The binder covers a largely hydrophobic patch on a Holliday junction resolvase from Micrococcales, where helices sit beside an exposed strand edge and a more polar loop. It is a 70-residue minibinder that lays its first helix along one target helix and the loop, while its fourth strand pairs with the strand edge.

Target sequence: MSNPSKAKGTAAETALLRYAHQNGFPHADRQPLRGNRDQGDLALCPGVVVEVKNHAGLPALGQPSAAVLEQWMNQTEVERTNARAAIGLLVVKRKGTTDPGRWFAYLPLAALTVLVTFEQPSHPMADSAPVCMAVRDFLTVLRGHGYGEPLAVA

Starting binder: MSEREKYFEEMVKRLEKIAKILREERGIEDVELERSPDSGAVRFRLGDTWLEIRVVLVGDTPFIEFRILN

Predicted structure:
Amino acid sequence: MSNPSKAKGTAAETALLRYAHQNGFPHADRQPLRGNRDQGDLALCPGVVVEVKNHAGLPALGQPSAAVLEQWMNQTEVERTNARAAIGLLVVKRKGTTDPGRWFAYLPLAALTVLVTFEQPSHPMADSAPVCMAVRDFLTVLRGHGYGEPLAVA
Amino acid sequence: MSEREKYFEEMVKRLEKIAKILREERGIEDVELERSPDSGAVRFRLGDTWLEIRVVLVGDTPFIEFRILN
């Protein structure tokens, strides 16, 4: 089953993988074919799965609509759960740039809070509000918390 | 207080809870809270890096961004 939208999605996945390889995640790879369709598009590193969307809407504009973002965030959460991952990341490709580090990445607020604190709060935050960040910033935070590998000194 | 203002206020309260966690459970001394009529933010420092979680209203919808500031 092949069509132009699938070809664009595959290209976005390849670009993100290459970016990840160059930015401290040398073992990032596509999720295995067949039995892993519901586990996201990429495994960034152990415990972190990624769903990649190529936003077909307005070029170089802001985020997807609230309704579309909710749909994609829900899909990503299902995939995270199926993969038994600690983190499910939604990445939305931006038109007008070839730099995947500038693409949008999304996590639920609760997941971001756990990530930056290293701690489950004593009072859980059941907060699924999406938090938008640059892919570059997400990778930087992940490396700071022991995921992936340190970058070589420039 | 309108439902939009109440919802925005609830989101800002979530950032205040995050700030409390950062100070009390992580022991982070450099934690700042910002409040304005149309946004709220928590900023904090890990090592030499400043991080920000910010809530703004875009129309009736709160919008949350995370940034590395430096």

Structures and outcomes alike are computed rather than measured, with each change in binding reflecting how a prediction rates that variant's interface. Replacements are always in the binder, and each variant is compared with the incumbent, the best design up to that point.

## Variant 1: F63T

F63T leaves predicted affinity about the same. On the binder's fourth strand, F63 rests against target Q63, which the smaller threonine only grazes. The ring's contact seems to contribute little, and the starting design remains the incumbent.

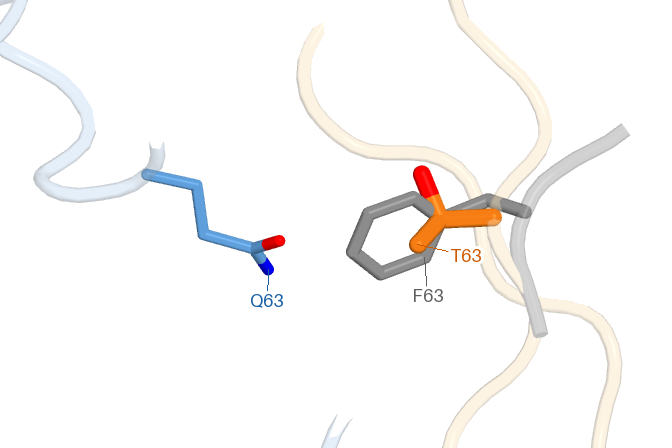
F63T beside target Q63, with the old side chain in gray, the new one in orange and the target in blue. These views use one predicted model apiece and draw its polar contacts as dashes; the discussion ignores those that don't recur across predictions.

## Variant 2: K17L

K17L is expected neither to help nor to hurt. The lysine, on the first helix, lies against target H123 and M125. Leucine gives up the charge and keeps only the M125 contact, apparently at no cost, but it is not retained.

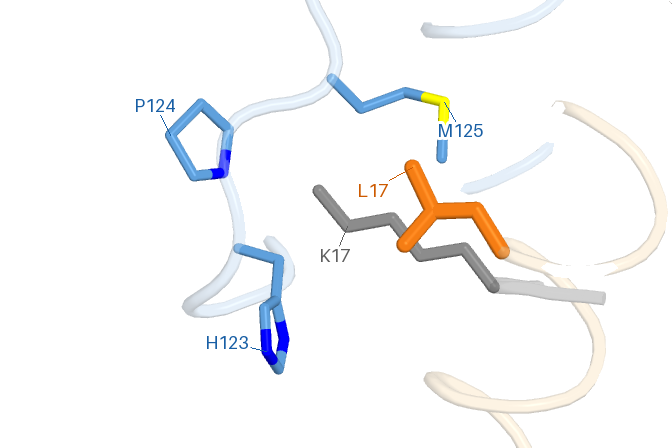
K17L with target H123, P124 and M125.

## Variant 3: R14K

R14K is computed to be neutral. Like arginine, lysine at this first-helix position contacts target L109 and forms a salt bridge with D127, so the chemistry is preserved. Binder E25 also gains a hydrogen bond to the backbone of target S122, but the incumbent stands.

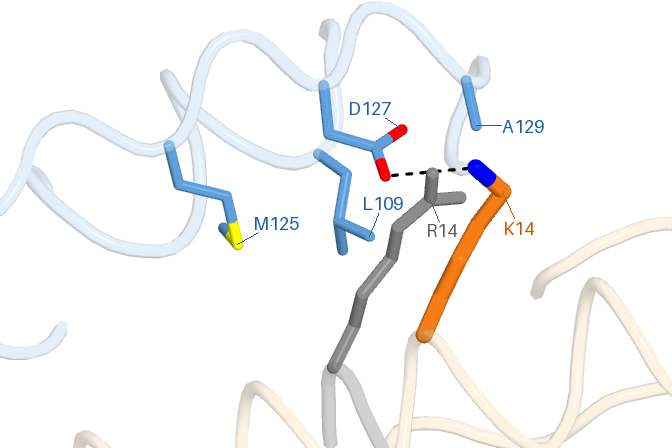
R14K among target L109, M125, D127 and A129.

## Variant 4: R26H

R26H is predicted to diminish binding sharply. From the first helix, arginine hydrogen-bonds to the backbone of target V116 and leans on T117. Histidine may be too short to make an equivalent bond, but the variant cannot be placed reliably on the target, so that is a guess. Arginine stays.

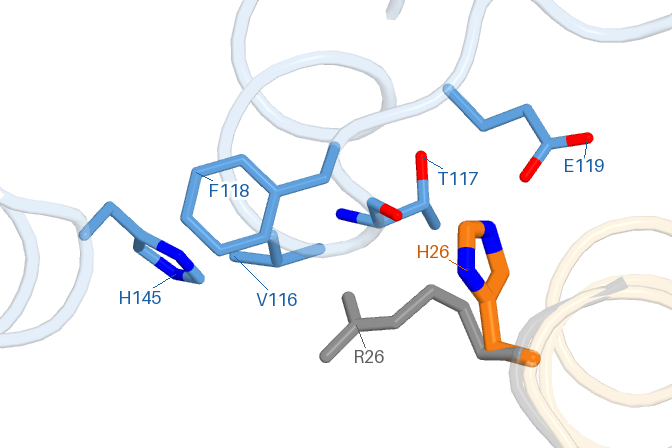
R26H laid onto the earlier design's pose, near target V116, T117, F118 and H145.

## Variant 5: I18M

With I18M, predicted affinity is lower. Isoleucine on the first helix touches target L109, while methionine reaches both L109 and T113. The contacts alone do not explain the loss, though ordering a more flexible side chain could carry a cost. The replacement is dropped.

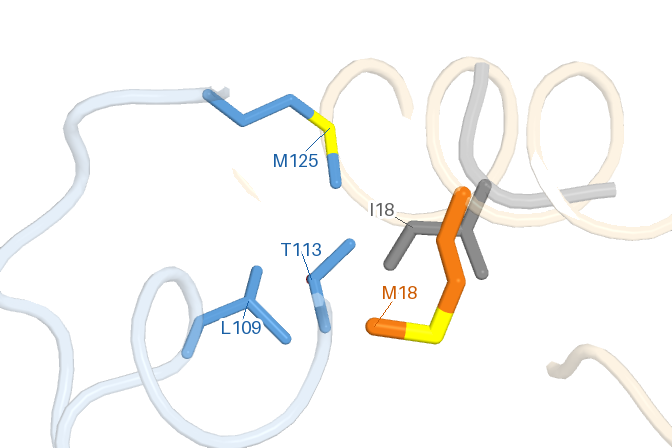
I18M with target L109, T113 and M125.

## Variant 6: K17M

K17M makes no real difference to predicted binding and is set aside. Methionine holds neither of the lysine's contacts with target H123 and M125, which suggests that those contacts are dispensable.

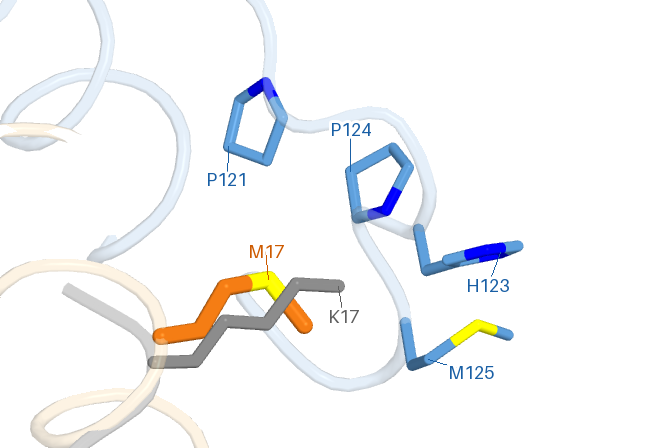
K17M near target P121, H123, P124 and M125.

## Variant 7: E25K

E25K is expected to help. The first-helix glutamate sits close to target E119, putting two negative charges together, whereas lysine settles against E119. Relief of that repulsion is the likely benefit.

Neighboring contacts shift too. Binder I18 moves from target L109 to T113, binder I21 meets E119, and binder R26 gains a hydrogen bond to H145, while binder K17 leaves M125. This variant becomes the incumbent.

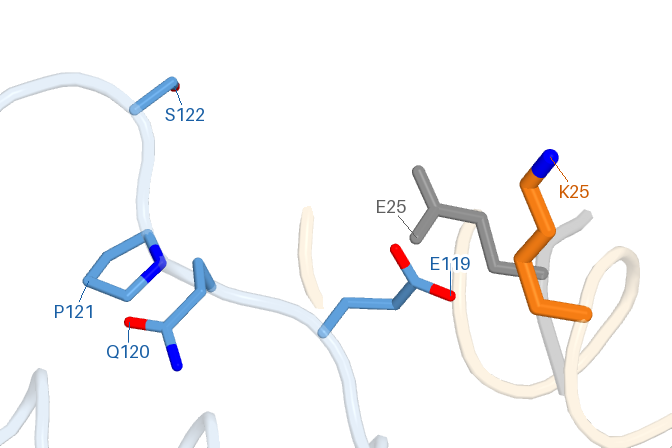
E25K beside target E119, Q120, P121 and S122.

## Variant 8: K6L

Predicted affinity holds steady with K6L. Neither side chain makes lasting contact with the target from this early position in the first helix. Binder K25 loses its packing against target E119 without penalty, consistent with removal of the glutamate being what counts there. K6 is kept.

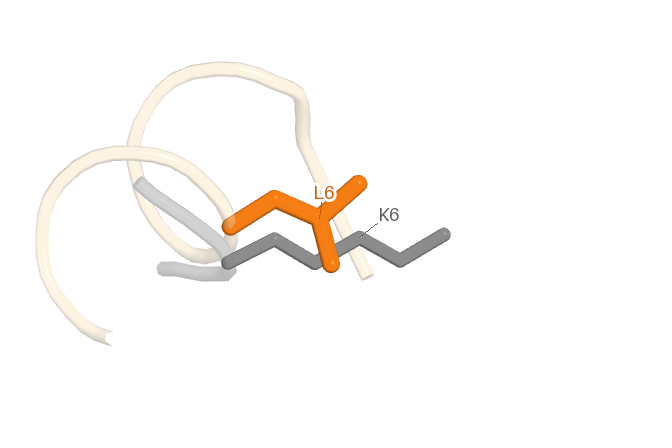
K6L, with no target residue close enough to be drawn.

## Variant 9: R14Q/L22I/F63L

R14Q/L22I/F63L is computed to be strongly unfavorable. In the incumbent, R14 contacts target L109, H123 and A126 and pairs with D127, but glutamine retains only A126. Farther along the helix, isoleucine loses the contact that L22 makes with target T117. Position 63 stays marginal, brushing target Q63 and now C132.

A new salt bridge between binder K25 and target E119 does not compensate. Thinner packing along the helix is a plausible cause, though no single replacement can be blamed, and none is kept.

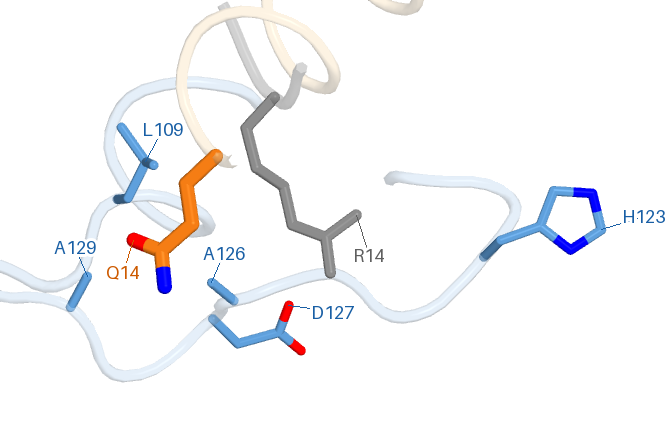
R14Q with target L109, H123, A126 and D127.

## Variant 10: Y7L

Y7L is expected to have little effect. The first-helix tyrosine only skims target A129, and leucine has no consistent partner. The hydrogen bond from binder R26 to target H145 also disappears, so it may not be essential. The incumbent is unchanged.

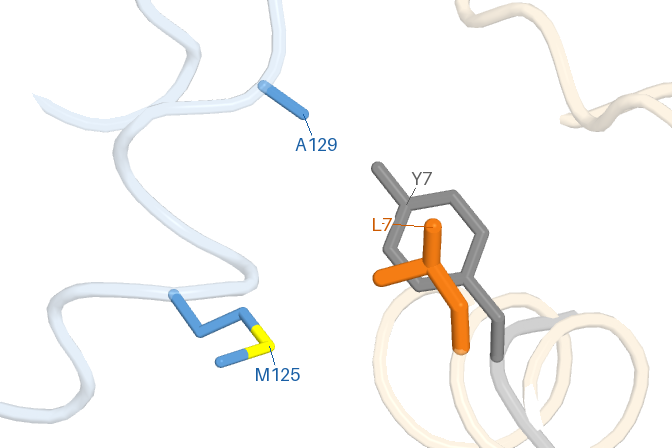
Y7L near target M125 and A129.

## Variant 11: K17Y/L51M/T61K

K17Y/L51M/T61K is predicted to boost binding. On the third strand, methionine turns the leucine's glancing contact with target V141 into proper packing. Position 17 trades light contacts with target S122 and H123 for equally light ones with T113 and Q120, and loop position 61 has no stable contact before or after.

Better hydrophobic filling at V141 is an appealing explanation, but the replacements are not tested separately. All three join E25K in the new incumbent.

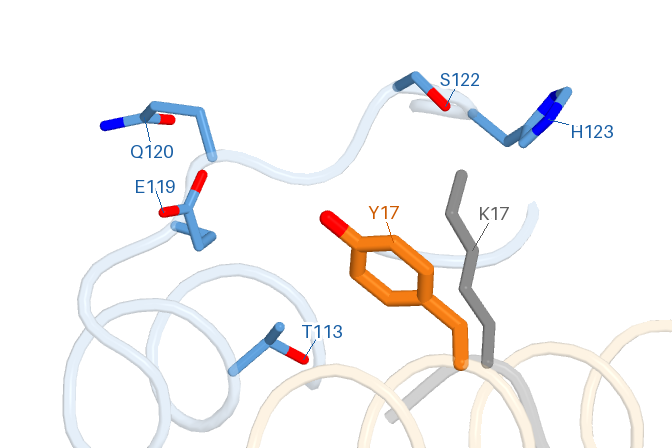
K17Y with target T113, Q120, S122 and H123.

## Variant 12: I53F

I53F is expected to hurt. The third-strand isoleucine sits against target L112, and phenylalanine spreads over L109, L112 and V116. Meanwhile, binder F44 loses its own contact with V116. The larger ring probably crowds a space that is already filled, and isoleucine stays.

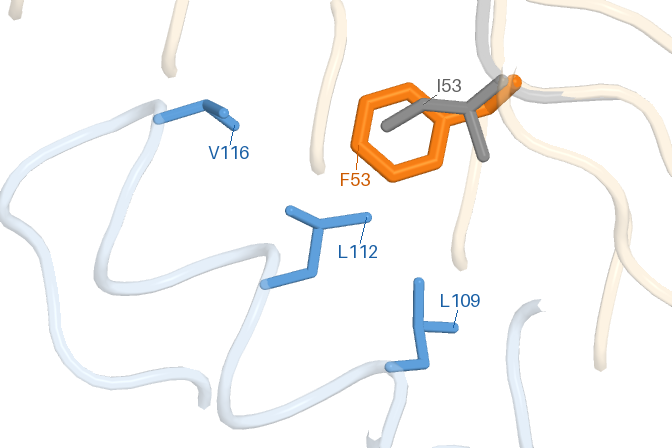
I53F against target L109, L112 and V116.

## Variant 13: R26Y/E65F/F66Y

Predicted affinity is far lower for R26Y/E65F/F66Y. No dependable pose emerges, so only the old contacts offer clues. Binder R26 hydrogen-bonds to target H145 and the V116 backbone and lies against T117 and F118. On the fourth strand, E65 just reaches target V131 and C132, while F66 nestles among L112, M133, D137 and V141 and pairs its backbone with C132.

A hydroxyl in that mostly nonpolar pocket could be costly, but this variant cannot separate the three effects. It is discarded.

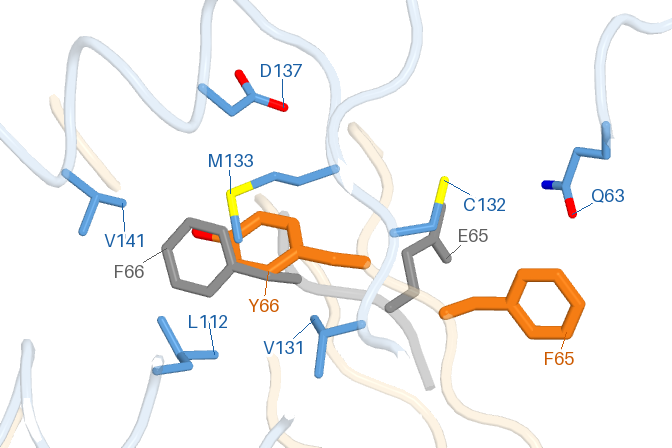
F66Y and E65F with target L112, V131, C132, M133, D137 and V141.

## Variant 14: I64V

I64V comes out even in computed binding. Valine preserves both the packing on target V131 and the fourth strand's backbone hydrogen bond to C132, as might be expected of another beta-branched residue. Binder M11 picks up target A129, but the incumbent holds.

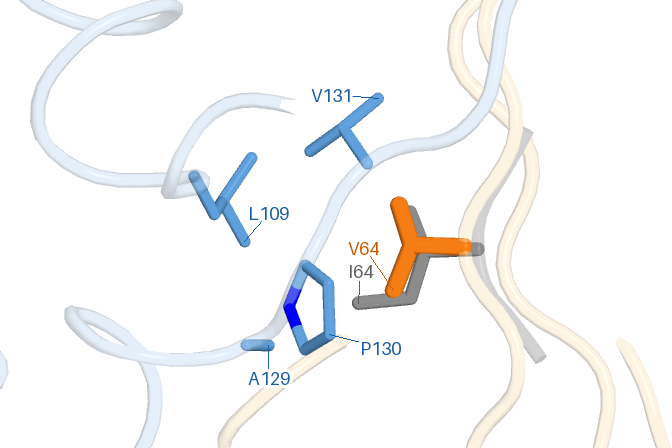
I64V near target L109, A129, P130 and V131.

## Variant 15: R26Y

Alone, R26Y leaves predicted affinity essentially unchanged. Tyrosine gives up the arginine's contacts with target V116, F118 and H145, but still rests on T117 and hydrogen-bonds to its backbone. Elsewhere, binder R14 gains target P121, binder I18 gains T117, and binder K25 forms a salt bridge with E119.

A long side chain that can bond to the backbone here may be enough. The result also points toward E65F, F66Y or the combination as the trouble in variant 13. R26 is retained.

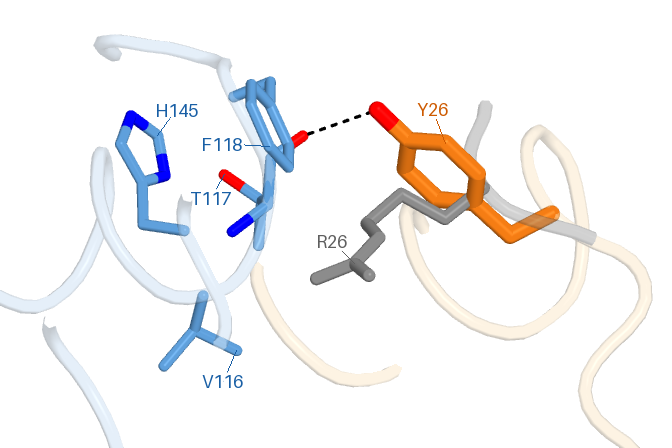
R26Y with target V116, T117, F118 and H145.

## Variant 16: Y17H/I18M/E65Y

Y17H/I18M/E65Y is computed to be neutral overall and is not carried forward. Histidine loses the tyrosine's faint contacts with target T113 and Q120, methionine meets T113 just as isoleucine does, and tyrosine at 65 makes fuller contact with target C132. The earlier I18M penalty may be offset here, or may not apply in this background.

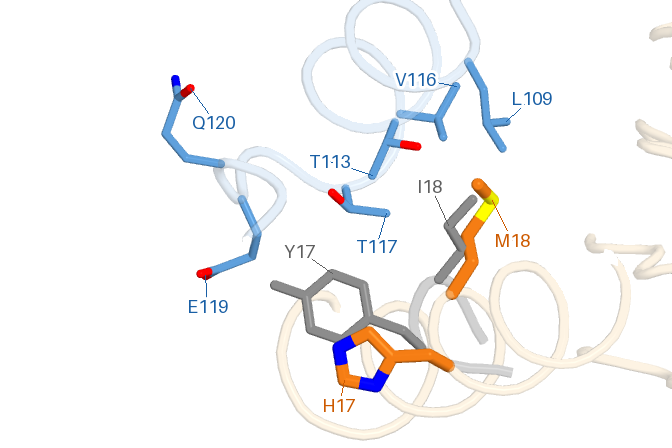
I18M and Y17H near target L109, T113, T117 and Q120.

## Variant 17: R14Q

R14Q by itself is predicted to boost binding. Arginine contacts target L109 and forms the D127 salt bridge. Glutamine gives up that bridge but fits against L109, P121 and A126, hydrogen-bonding to T113 and S122 and to the backbones of S122 and H123. Binder E10 adds a hydrogen bond to target H123, and both E10 and M11 now touch target M125.

An amide both donates and accepts hydrogen bonds, which seems to suit this loop. The network is absent in variant 9, where the background and accompanying replacements differ, so it appears to depend on context. This variant becomes the incumbent.

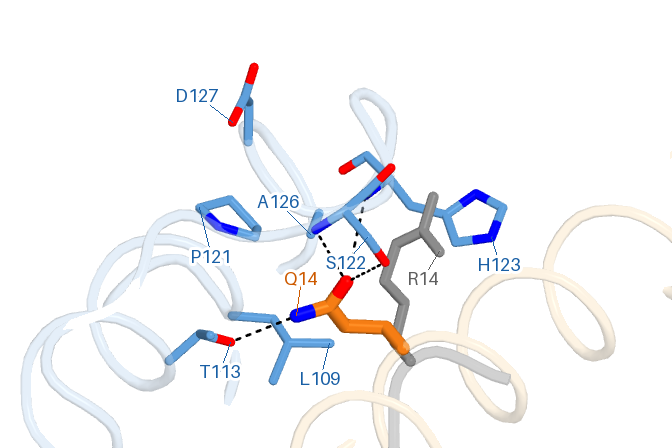
R14Q among target L109, T113, P121, S122, H123, A126 and D127.

## Variant 18: F63T

In this background, F63T has no appreciable effect on predicted affinity. Phenylalanine lies against target Q63 and C132, and threonine engages neither. As in variant 1, the ring looks optional, and the incumbent stays.

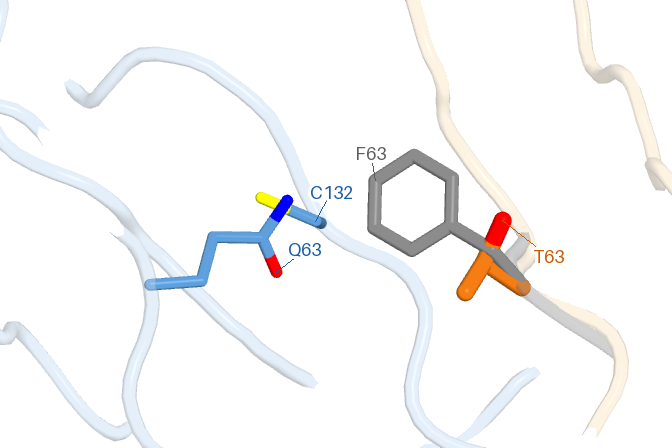
F63T beside target Q63 and C132.

## What the target wants

The best design is variant 17, which carries R14Q/K17Y/E25K/L51M/T61K. Its interface is confidently modelled, and its predicted affinity is far higher than that of the start.

Final binder: MSEREKYFEEMVKQLEYIAKILREKRGIEDVELERSPDSGAVRFRLGDTWMEIRVVLVGDKPFIEFRILN

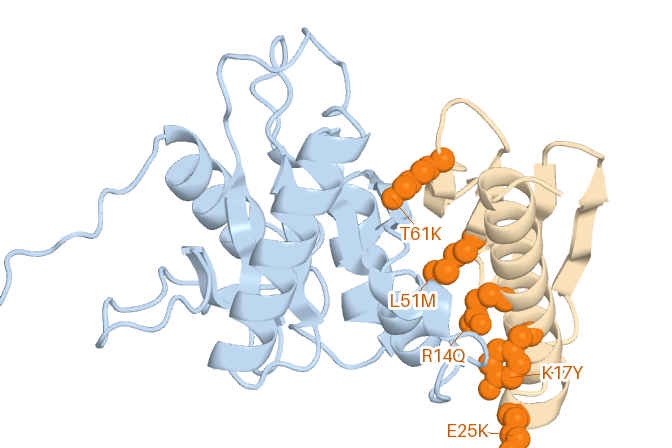
The whole final complex, with the target in pale blue, the binder in pale orange and the side chains that differ from the start as orange spheres.

The predictions favor a paired strand flanked by snug hydrophobic side chains. Binder I64 and F66 make backbone hydrogen bonds with target C132, F66 fills the pocket by L112, M133 and V141, and binder I68 meets D137 and T140. Alongside them, binder F44, M51 and I53 cover target V116, V141 and L112, respectively.

Along the first helix, they favor glutamine at 14 where it can bond into the target loop, isoleucine at 18, and lysine rather than glutamate at 25, opposite target E119. Position 26 appears to need a long hydrogen-bond donor, with arginine and tyrosine both serving. Binder positions 6, 7, 17 and 63 tolerate the single replacements tried, and 64 accepts valine.

They argue against histidine at 26, extra bulk at 53, and methionine at 18 on its own. L22I, E65F and F66Y also deserve caution, although each appears only within a combination computed to be unfavorable.